A tryptophan in a loop is the most distinctive residue of this site on a LAGLIDADG endonuclease from Bacillaceae, with nonpolar helix residues, charged side chains and tyrosines for company. The binder is a nanobody of 118 residues. All structures here are computed, and every change in binding is a prediction rather than a measurement.

The target, possibly one domain of the protein: MITIERVSKVLNHFNIAFTENAVIGLLATWILEKSPRIENGYYSRNTKYGYSVNVDSLMNFLLNRGFTEKEIKEIISA

The starting nanobody: QVQLVESGGGLVQPGGSLRLSCAASGFTFSFSEMNWYRQVPGQGLEWVTSINILGTTRYADSVKGRFTVSRDNPKSTVSLQMNSLKPEDTGVYYCMAEDFLVGPEDHWGQGTQVTVSS

Co-folded model of the target and the binder:
């Protein structure tokens, strides 16, 4: 899983989305998928949203936009 | 105060139909994912269907083709049309809201009983 905050930075790098609210919109429309909540829905590494992003859905989203797996992994891991 | 109130449950014969409604208040309904769950005797809590903010739907395999979820954002309601009902659909049906703006809590209704029996 990956935080909404981190996803916003990843998508900003790729010039796709620039705000955390934009990432929330991608989740709310099922373009990106949520990860399960951890421990009563409060934490998955931060407390701001109570849920996080499924990393495989982010990978597939970026692959479908024409980025390579290597490029994507380098940015997700930075 | 968030409130979800289910209605429309009842007793119906196999092959029959029911329409459940969930009236919502106290949160931004149009930016919430709405869900139906059911508590089936002996089976625990089971996800039935979801509808997102665009009206896109997902269904459990056990209800596909028989159940239809819909939402009416101006009226802050979500509905579940249940057709071709089977005895295994018997249970307490709960409406649940996931509000993307407010954080970690899911909001649940009190449930409405559906009984499918000869």
């Amino acid at each position: 899983m990956i935080t909404i905050e981190r996803v916003s930075k990843v998508l900003n790098h790729f010039n796709i989305a620039f705000t955390e609210n934009a990432v929330i919109g991608l989740l709310a429309t099922w373009i990106l998928e949520k990860s399960p909540r951890i421990e009563n829905g409060y934490y998955s590494r931060n407390t701001k949203y109570g849920y996080s992003v499924n990393v495989d859905s982010l990978m597939n989203f970026l692959l479908n936009r024409g980025f390579t797996e290597k490029e994507i992994k380098e940015i997700i891991s930075a | 105060q968030v409130q979800l109130v289910e209605s429309g449950g009842g007793l119906v014969q196999p092959g029959g139909s029911l329409r459940l409604s969930c009236a919502a208040s106290g949160f931004t309904f149009s930016f919430s994912e709405m869900n139906w769950y059911r508590q089936v005797p002996g089976q625990g809590l089971e996800w039935v269907t979801s509808i997102n903010i665009l009206g896109t739907t997902r269904y459990a395999d056990s209800v596909k083709g028989r159940f239809t979820v819909s939402r009416d954002n101006p009226k802050s309601t979500v509905s579940l049309q249940m057709n071709s009902l089977k005895p295994e659909d018997t249970g307490v049906y709960y409406c649940m809201a996931e509000d993307f703006l407010v954080g970690p809590e899911d909001h649940w209704g009190q449930g409405t009983q559906v009984t499918v029996s000869s």

Numbering runs sequentially along each chain and follows no antibody scheme. Mutations are always in the binder, and each step is made on, and compared with, the best design so far.

What happens with tyrosine in place of Asn52 and phenylalanine in place of Thr57? In CDR2, Asn52 lies against the target's Trp30 and hydrogen-bonds to its Thr29 backbone, while Thr57 only grazes Trp30. The variant ranks far lower and has no reliable pose. Two added rings may crowd the tryptophan.

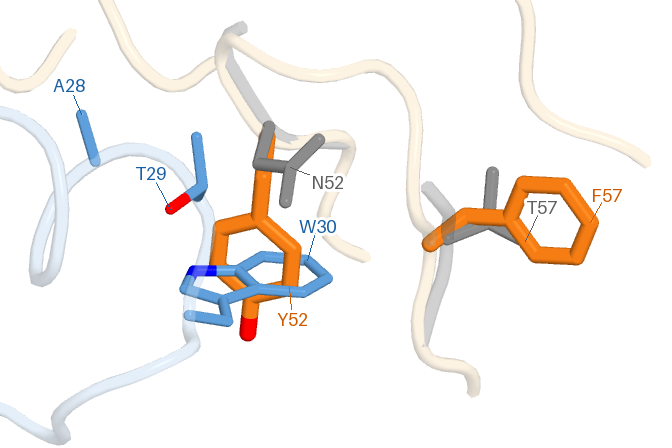
Tyr52 and Phe57, overlaid on the earlier pose near target Ala28, Thr29 and Trp30, with old side chains gray, new ones orange and the target blue. Here and below, any dashes link polar atoms that lie close in one sampled model; the text counts only contacts that most of the models share.

How about valine in place of Arg58 and tyrosine in place of Gly103? Arg58, in CDR2, rests on the target's Trp30 and forms a salt bridge with the target's Glu33; Gly103, in CDR3, brushes its Tyr49. Predicted affinity decreases. Val58 still meets Trp30 but cannot form the bridge, and Tyr103 finds no lasting partner, so either mutation could be responsible.

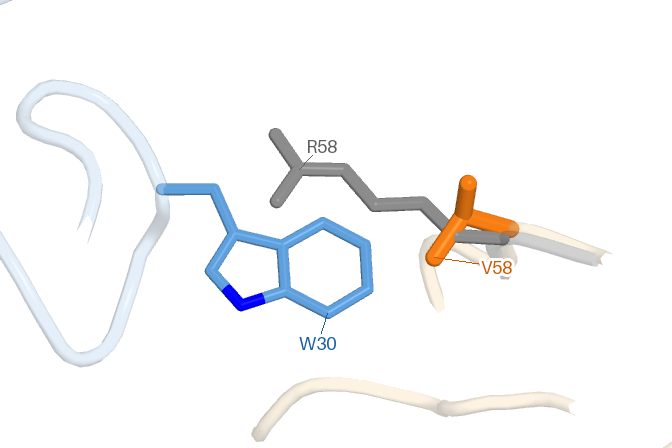
Valine in place of Arg58 beside target Trp30, with the old binder overlaid on the new pose.

What follows from methionine in place of Phe31, leucine in place of Gly103 and tyrosine in place of Asp106? Phe31, in CDR1, and Gly103 skim the target's Ala28 and Tyr49 respectively, and Asp106, in CDR3, pairs with its Arg37. The ranking is about level. Met31 makes no steady contact, Tyr106 only faint ones, and both binder salt bridges to Arg37 disappear. New packing, including Leu103 against the target's Ile24 and Tyr49, may compensate.

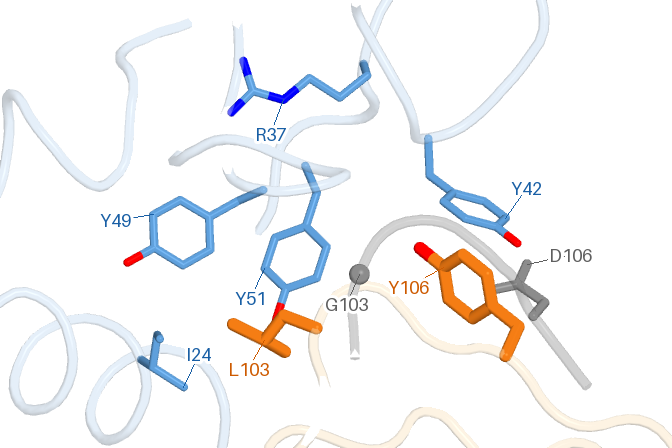
Tyr106 and Leu103 with target Ile24, Arg37, Tyr42, Tyr49 and Tyr51.

What do tyrosine in place of Glu33 and threonine in place of Phe100 do? The binder's Glu33, in CDR1, hydrogen-bonds to the target's Trp30 and pairs with its Lys34. Phe100, in CDR3, sits against the target's Ile24, Leu27, Ala28 and Tyr51. This variant comes out far behind in the prediction, with no dependable placement. Removing a charge pair and a large nonpolar contact together probably explains it.

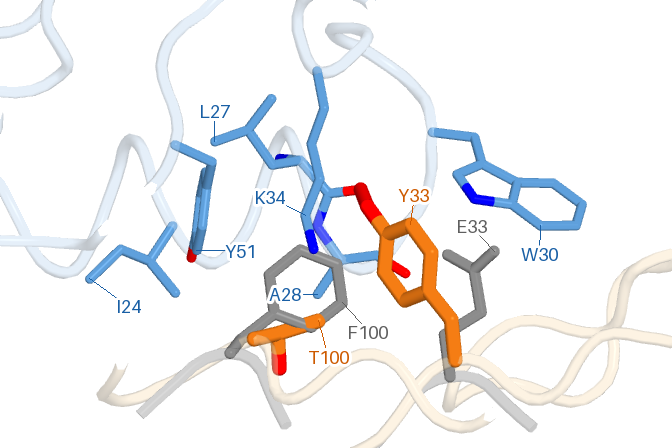
Thr100 and Tyr33 with target Ile24, Leu27, Ala28, Trp30 and Lys34.

How does the binder fare with tyrosine in place of Arg58 and isoleucine in place of Phe100? The old residues cover the target's Trp30 and its helical patch around Leu27, respectively. Predicted affinity decreases sharply, and the pose is uncertain. Isoleucine is nonpolar but may lack the ring's breadth, though Tyr58 could also contribute.

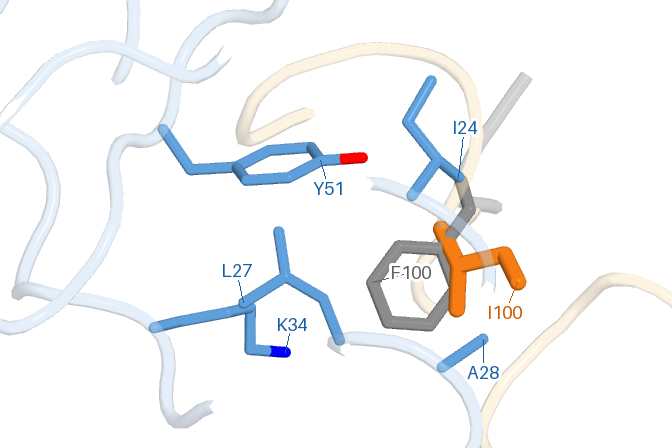
Ile100 overlaid on the earlier pose, near target Ile24, Leu27, Ala28 and Tyr51.

What comes of tyrosine in place of Phe31 and serine in place of Asn52? Phe31 hardly reaches the target's Ala28, whereas Asn52 engages its Thr29 and Trp30. The design ranks much lower, and no convincing complex emerges. If position 52 is the cause, a smaller side chain may suit it no better than a larger one.

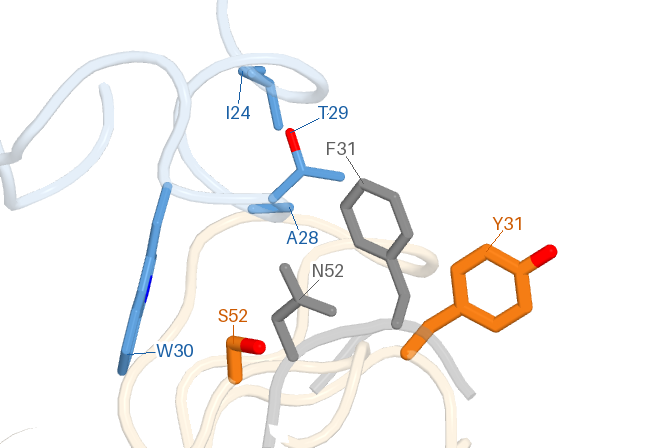
Ser52 and Tyr31 with target Ile24, Ala28, Thr29 and Trp30.

And valine in place of Ile53, phenylalanine in place of Arg58 and leucine in place of Phe100? Ile53, in CDR2, leans on the target's Ala28 and Thr29, Arg58 on its Trp30, and Phe100 on its helical patch. The trio falls far behind in the prediction, without a trustworthy pose. Loss of the ring at 100 is again a suspect, but only one of several.

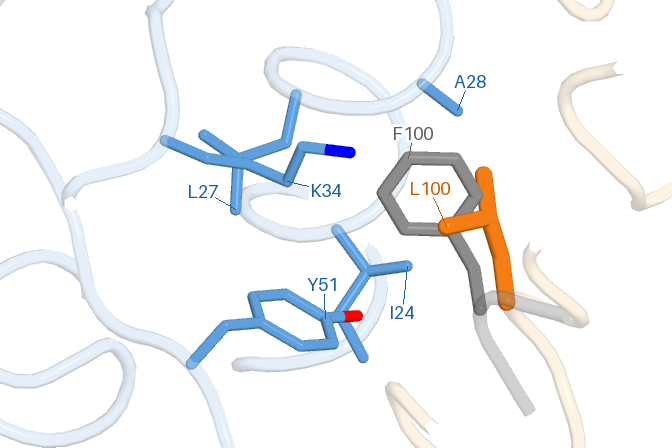
Leu100 overlaid on the earlier pose, near target Ile24, Leu27, Ala28 and Tyr51.

What about methionine in place of Arg58 and arginine in place of Phe100? Arg58 bridges to the target's Glu33, and Phe100 covers its nonpolar patch. This step ranks lower and leaves the binder's position in doubt. A positive charge plausibly fits poorly on that patch, close to the target's Lys34.

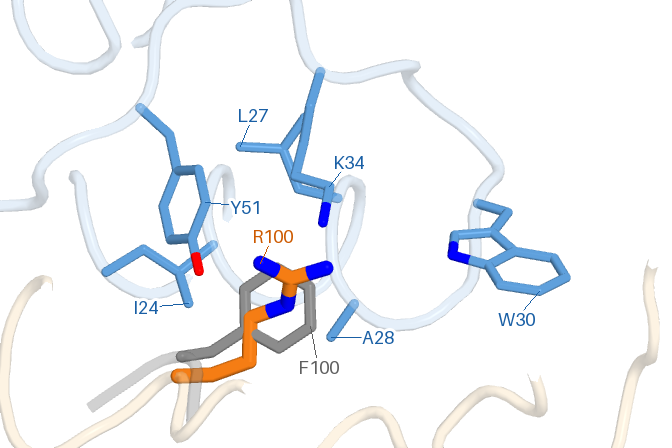
Arg100 with target Ile24, Leu27, Ala28, Lys34 and Tyr51.

What is the effect of glutamine in place of Arg58 and leucine in place of Pro104? Arg58 contacts the target's Trp30 and Glu33, while Pro104, in CDR3, lightly touches its Tyr42, Tyr49 and Gly50. Predicted affinity is essentially unchanged. The pose shifts: Gln58 stays on Trp30, Leu104 meets the target's Ile24 and Tyr51, and the binder's Asp106 and Trp108 reach its Tyr43. The salt bridge at 58 thus seems dispensable, at least when other contacts are gained.

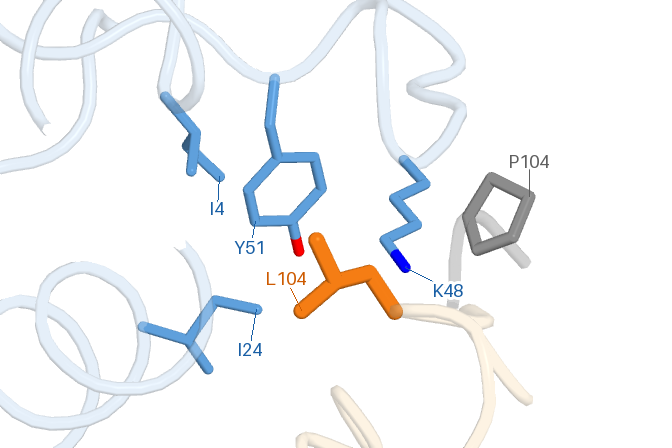
Leu104 near target Ile4, Ile24 and Tyr51, with the old binder overlaid on the new pose.

Where do threonine in place of Glu98 and tyrosine in place of Phe100 lead? Glu98, in CDR3, pairs with the target's Lys34 and Arg37, and Phe100 adds a backbone hydrogen bond with the target's Tyr51 to its packing. The variant comes out ahead in the prediction, and both mutations are carried forward. In a shifted pose, Thr98 and Pro104 settle against Tyr51, while Tyr100 keeps to the target's Ile24, Leu27 and Ala28. Retaining the ring while repacking Tyr51 may outweigh the lost polar contacts.

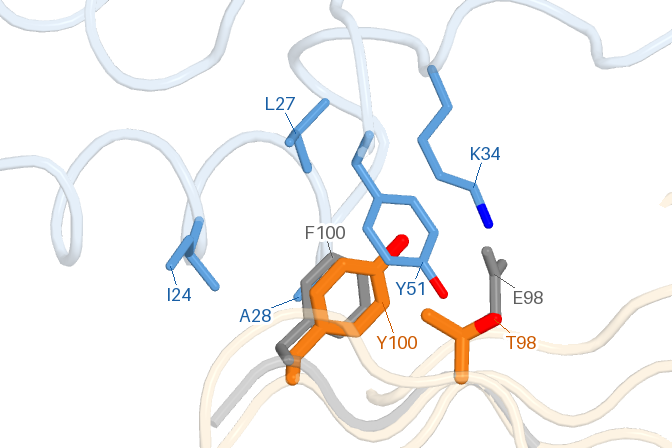
Tyr100 and Thr98 near target Ile24, Leu27, Ala28 and Tyr51, with the old binder overlaid on the new pose.

What happens with threonine in place of Ser50 and aspartate in place of Pro104? Ser50, in CDR2, adjoins the target's Trp30, and Pro104 now nestles among its Ile4, Ile24 and Tyr51. Predicted affinity decreases. The pose moves, Thr50 stays on Trp30 and Tyr100 gains a hydrogen bond to the target's Lys34, but Asp104 makes only glancing contacts. A carboxylate probably cannot replace the nonpolar packing.

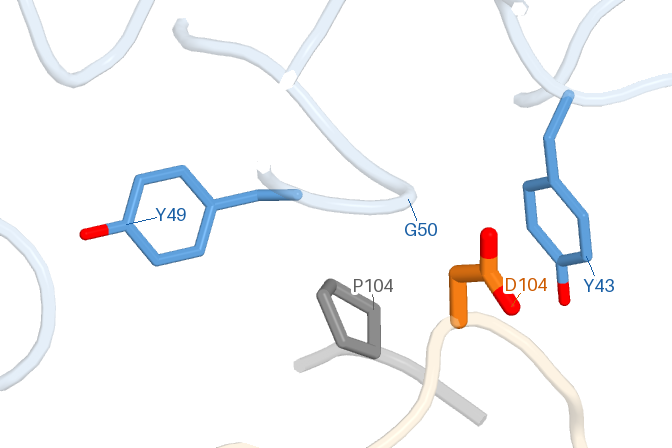
Asp104 near target Tyr43, Tyr49 and Gly50, with the old binder overlaid on the new pose.

How do glutamine in place of Ser50, serine in place of Arg58 and serine in place of Asp106 fare? Ser50 and Arg58 both touch the target's Trp30; Asp106 pairs with its Arg37 and now also hydrogen-bonds to its Tyr51. The result ranks far lower, with no credible pose. Disturbing both regions at once may be too much.

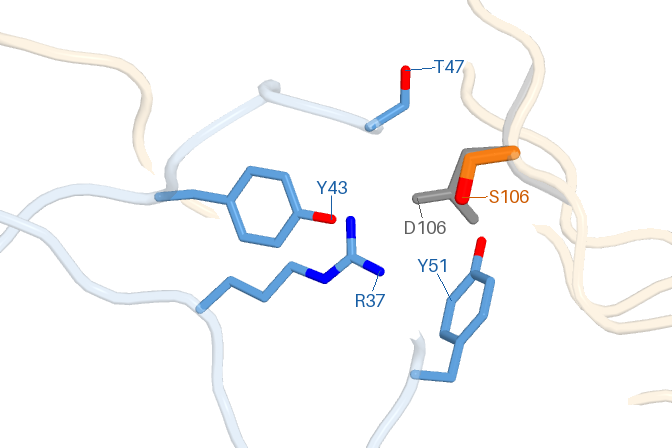
Ser106 overlaid on the earlier pose, near target Arg37, Tyr43 and Tyr51.

What of tyrosine in place of Asn52 and glutamine in place of Asp106? Asn52 rests against the target's Trp30, and Asp106 holds its Arg37 and Tyr51. Predicted affinity decreases steeply, and the placement is unreliable. Tyr52 alone might account for this, although glutamine also lacks the charge for a salt bridge.

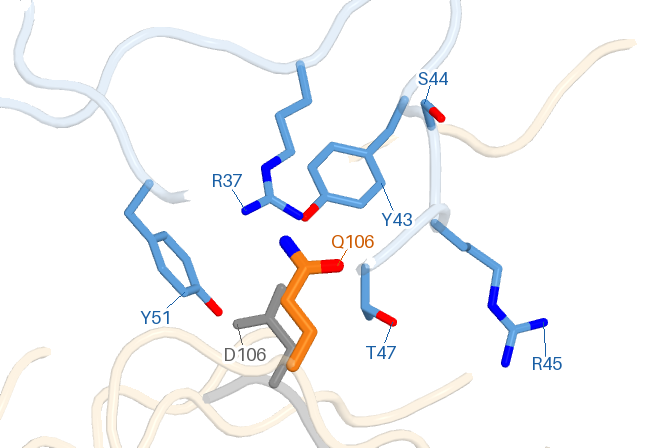
Gln106 overlaid on the earlier pose, near target Arg37, Tyr43 and Tyr51.

What do asparagine in place of Thr56 and isoleucine in place of Pro104 bring? Thr56, in CDR2, borders the target's Trp30, and Pro104 contacts its Ile4, Ile24 and Tyr51. The pair ranks higher, giving a new best design so far. Both new residues keep those partners, and Tyr100 gains a hydrogen bond to the target's Lys34. Isoleucine may fill the nonpolar space more snugly, though its effect cannot be separated from that of Asn56.

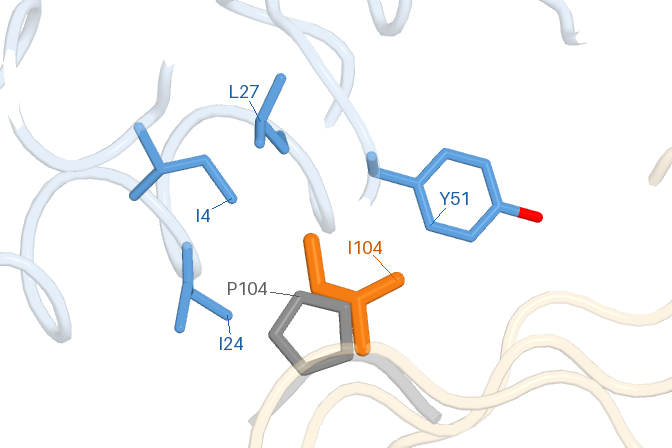
Ile104 with target Ile4, Ile24, Leu27 and Tyr51.

What changes with threonine in place of Ser30, asparagine in place of Phe31 and serine in place of Leu101? None of these CDR1 and CDR3 residues is in steady contact with the target at this point. The variant comes out ahead in the prediction, and all three mutations are kept. The new residues make no lasting contacts either, so the interface does not explain the gain.

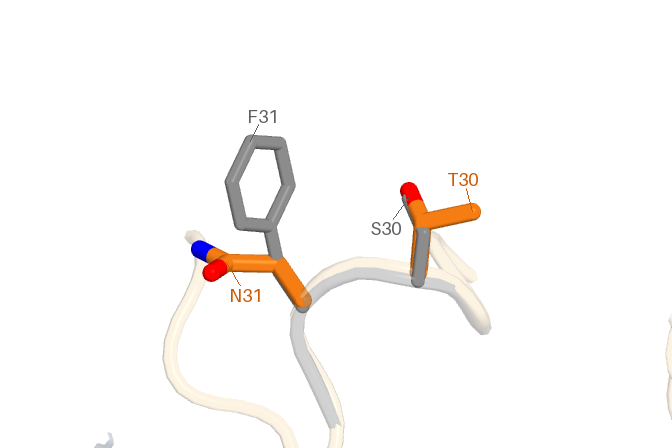
Thr30 and Asn31 of the binder, with no target residue close enough to draw.

How about leucine in place of Ile53 and aspartate in place of Asn56? Ile53 touches the target's Ala28 and Thr29, and Asn56 its Trp30. The design ranks about the same, so neither mutation is kept. Leu53 retains only Ala28 and Asp56 stays on Trp30, suggesting some tolerance for side chains of similar size here.

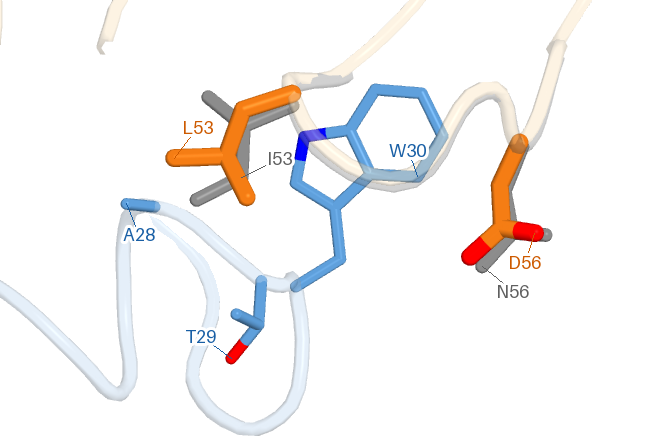
Leu53 and Asp56 with target Ala28, Thr29 and Trp30.

What follows from valine in place of Asn52 and leucine in place of Ile104? Asn52 flanks the target's Trp30, while Ile104 spans its Ile4, Ile24 and Tyr51. Predicted affinity decreases greatly. Val52 still reaches Trp30, but the neighbouring Ile53 loses the target's Ala28 and Thr29, and Leu104 keeps only Tyr51. Altered branching may spoil the fit in both loops.

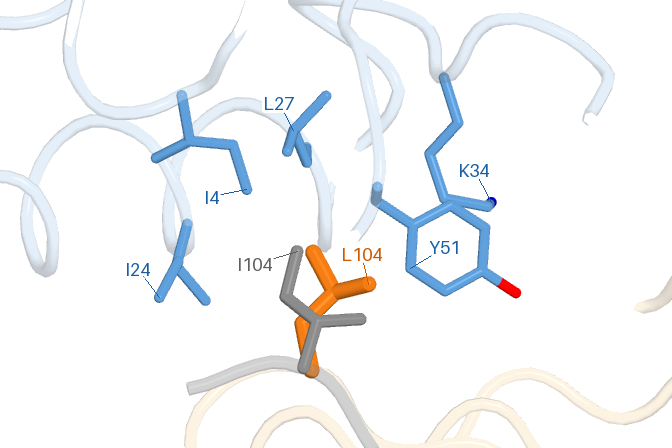
Leu104 with target Ile4, Ile24, Leu27 and Tyr51.

And arginine in place of Asn52, arginine in place of Tyr100 and glutamine in place of Gly103? Asn52 meets the target's Trp30, Tyr100 covers its helical patch and hydrogen-bonds to its Lys34, and Gly103 grazes its Ile24. The variant lands far behind in the prediction, with no settled pose. Long, positive side chains probably suit neither 52 nor 100.

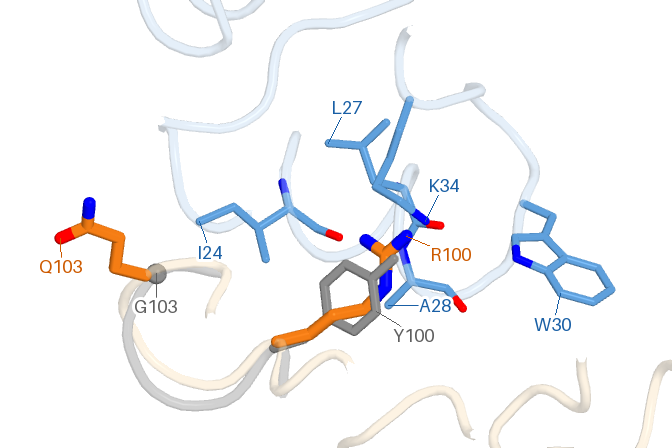
Arg100 and Gln103 overlaid on the earlier pose, near target Ile24, Leu27, Ala28 and Lys34.

The overall best design carries Thr30, Asn31, Asn56, Thr98, Tyr100, Ser101 and Ile104. It ranks far higher than the start, and its interface is predicted with confidence.

Its sequence: QVQLVESGGGLVQPGGSLRLSCAASGFTFTNSEMNWYRQVPGQGLEWVTSINILGNTRYADSVKGRFTVSRDNPKSTVSLQMNSLKPEDTGVYYCMATDYSVGIEDHWGQGTQVTVSS

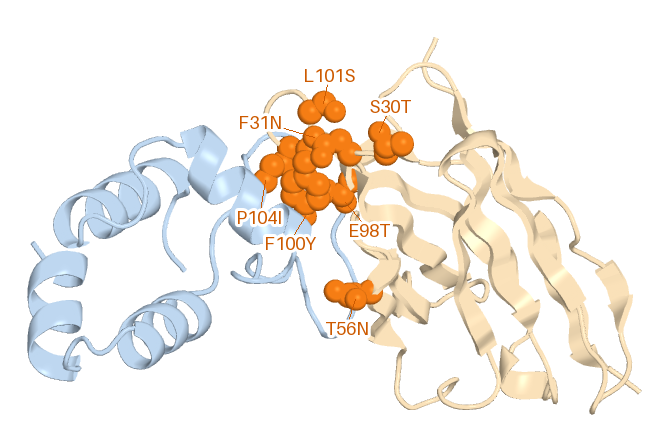
The final complex, with the target pale blue, the binder pale orange and side chains that differ from the start as orange spheres.

So what does this target want from a binder? The predictions favor surrounding its Trp30 with the binder's Glu33, Ser50, Asn52, Asn56 and Arg58, with that glutamate also pairing with the target's Lys34. They favor an aromatic ring at 100 on the target's Ile24, Leu27 and Ala28, nonpolar residues at 53 and 54 by its Thr29, and isoleucine at 104 against its Ile4, Ile24 and Tyr51. In the final pose, aspartate at 106 suits the target's Arg37, Tyr43 and Tyr51, while the framework's Tyr37, Leu45 and Trp108 pack against that same Tyr43.

The predictions argue against replacing Asn52, losing the ring at 100 or putting an acid at 104. Because mutations always came in groups, these are patterns across variants rather than isolated effects.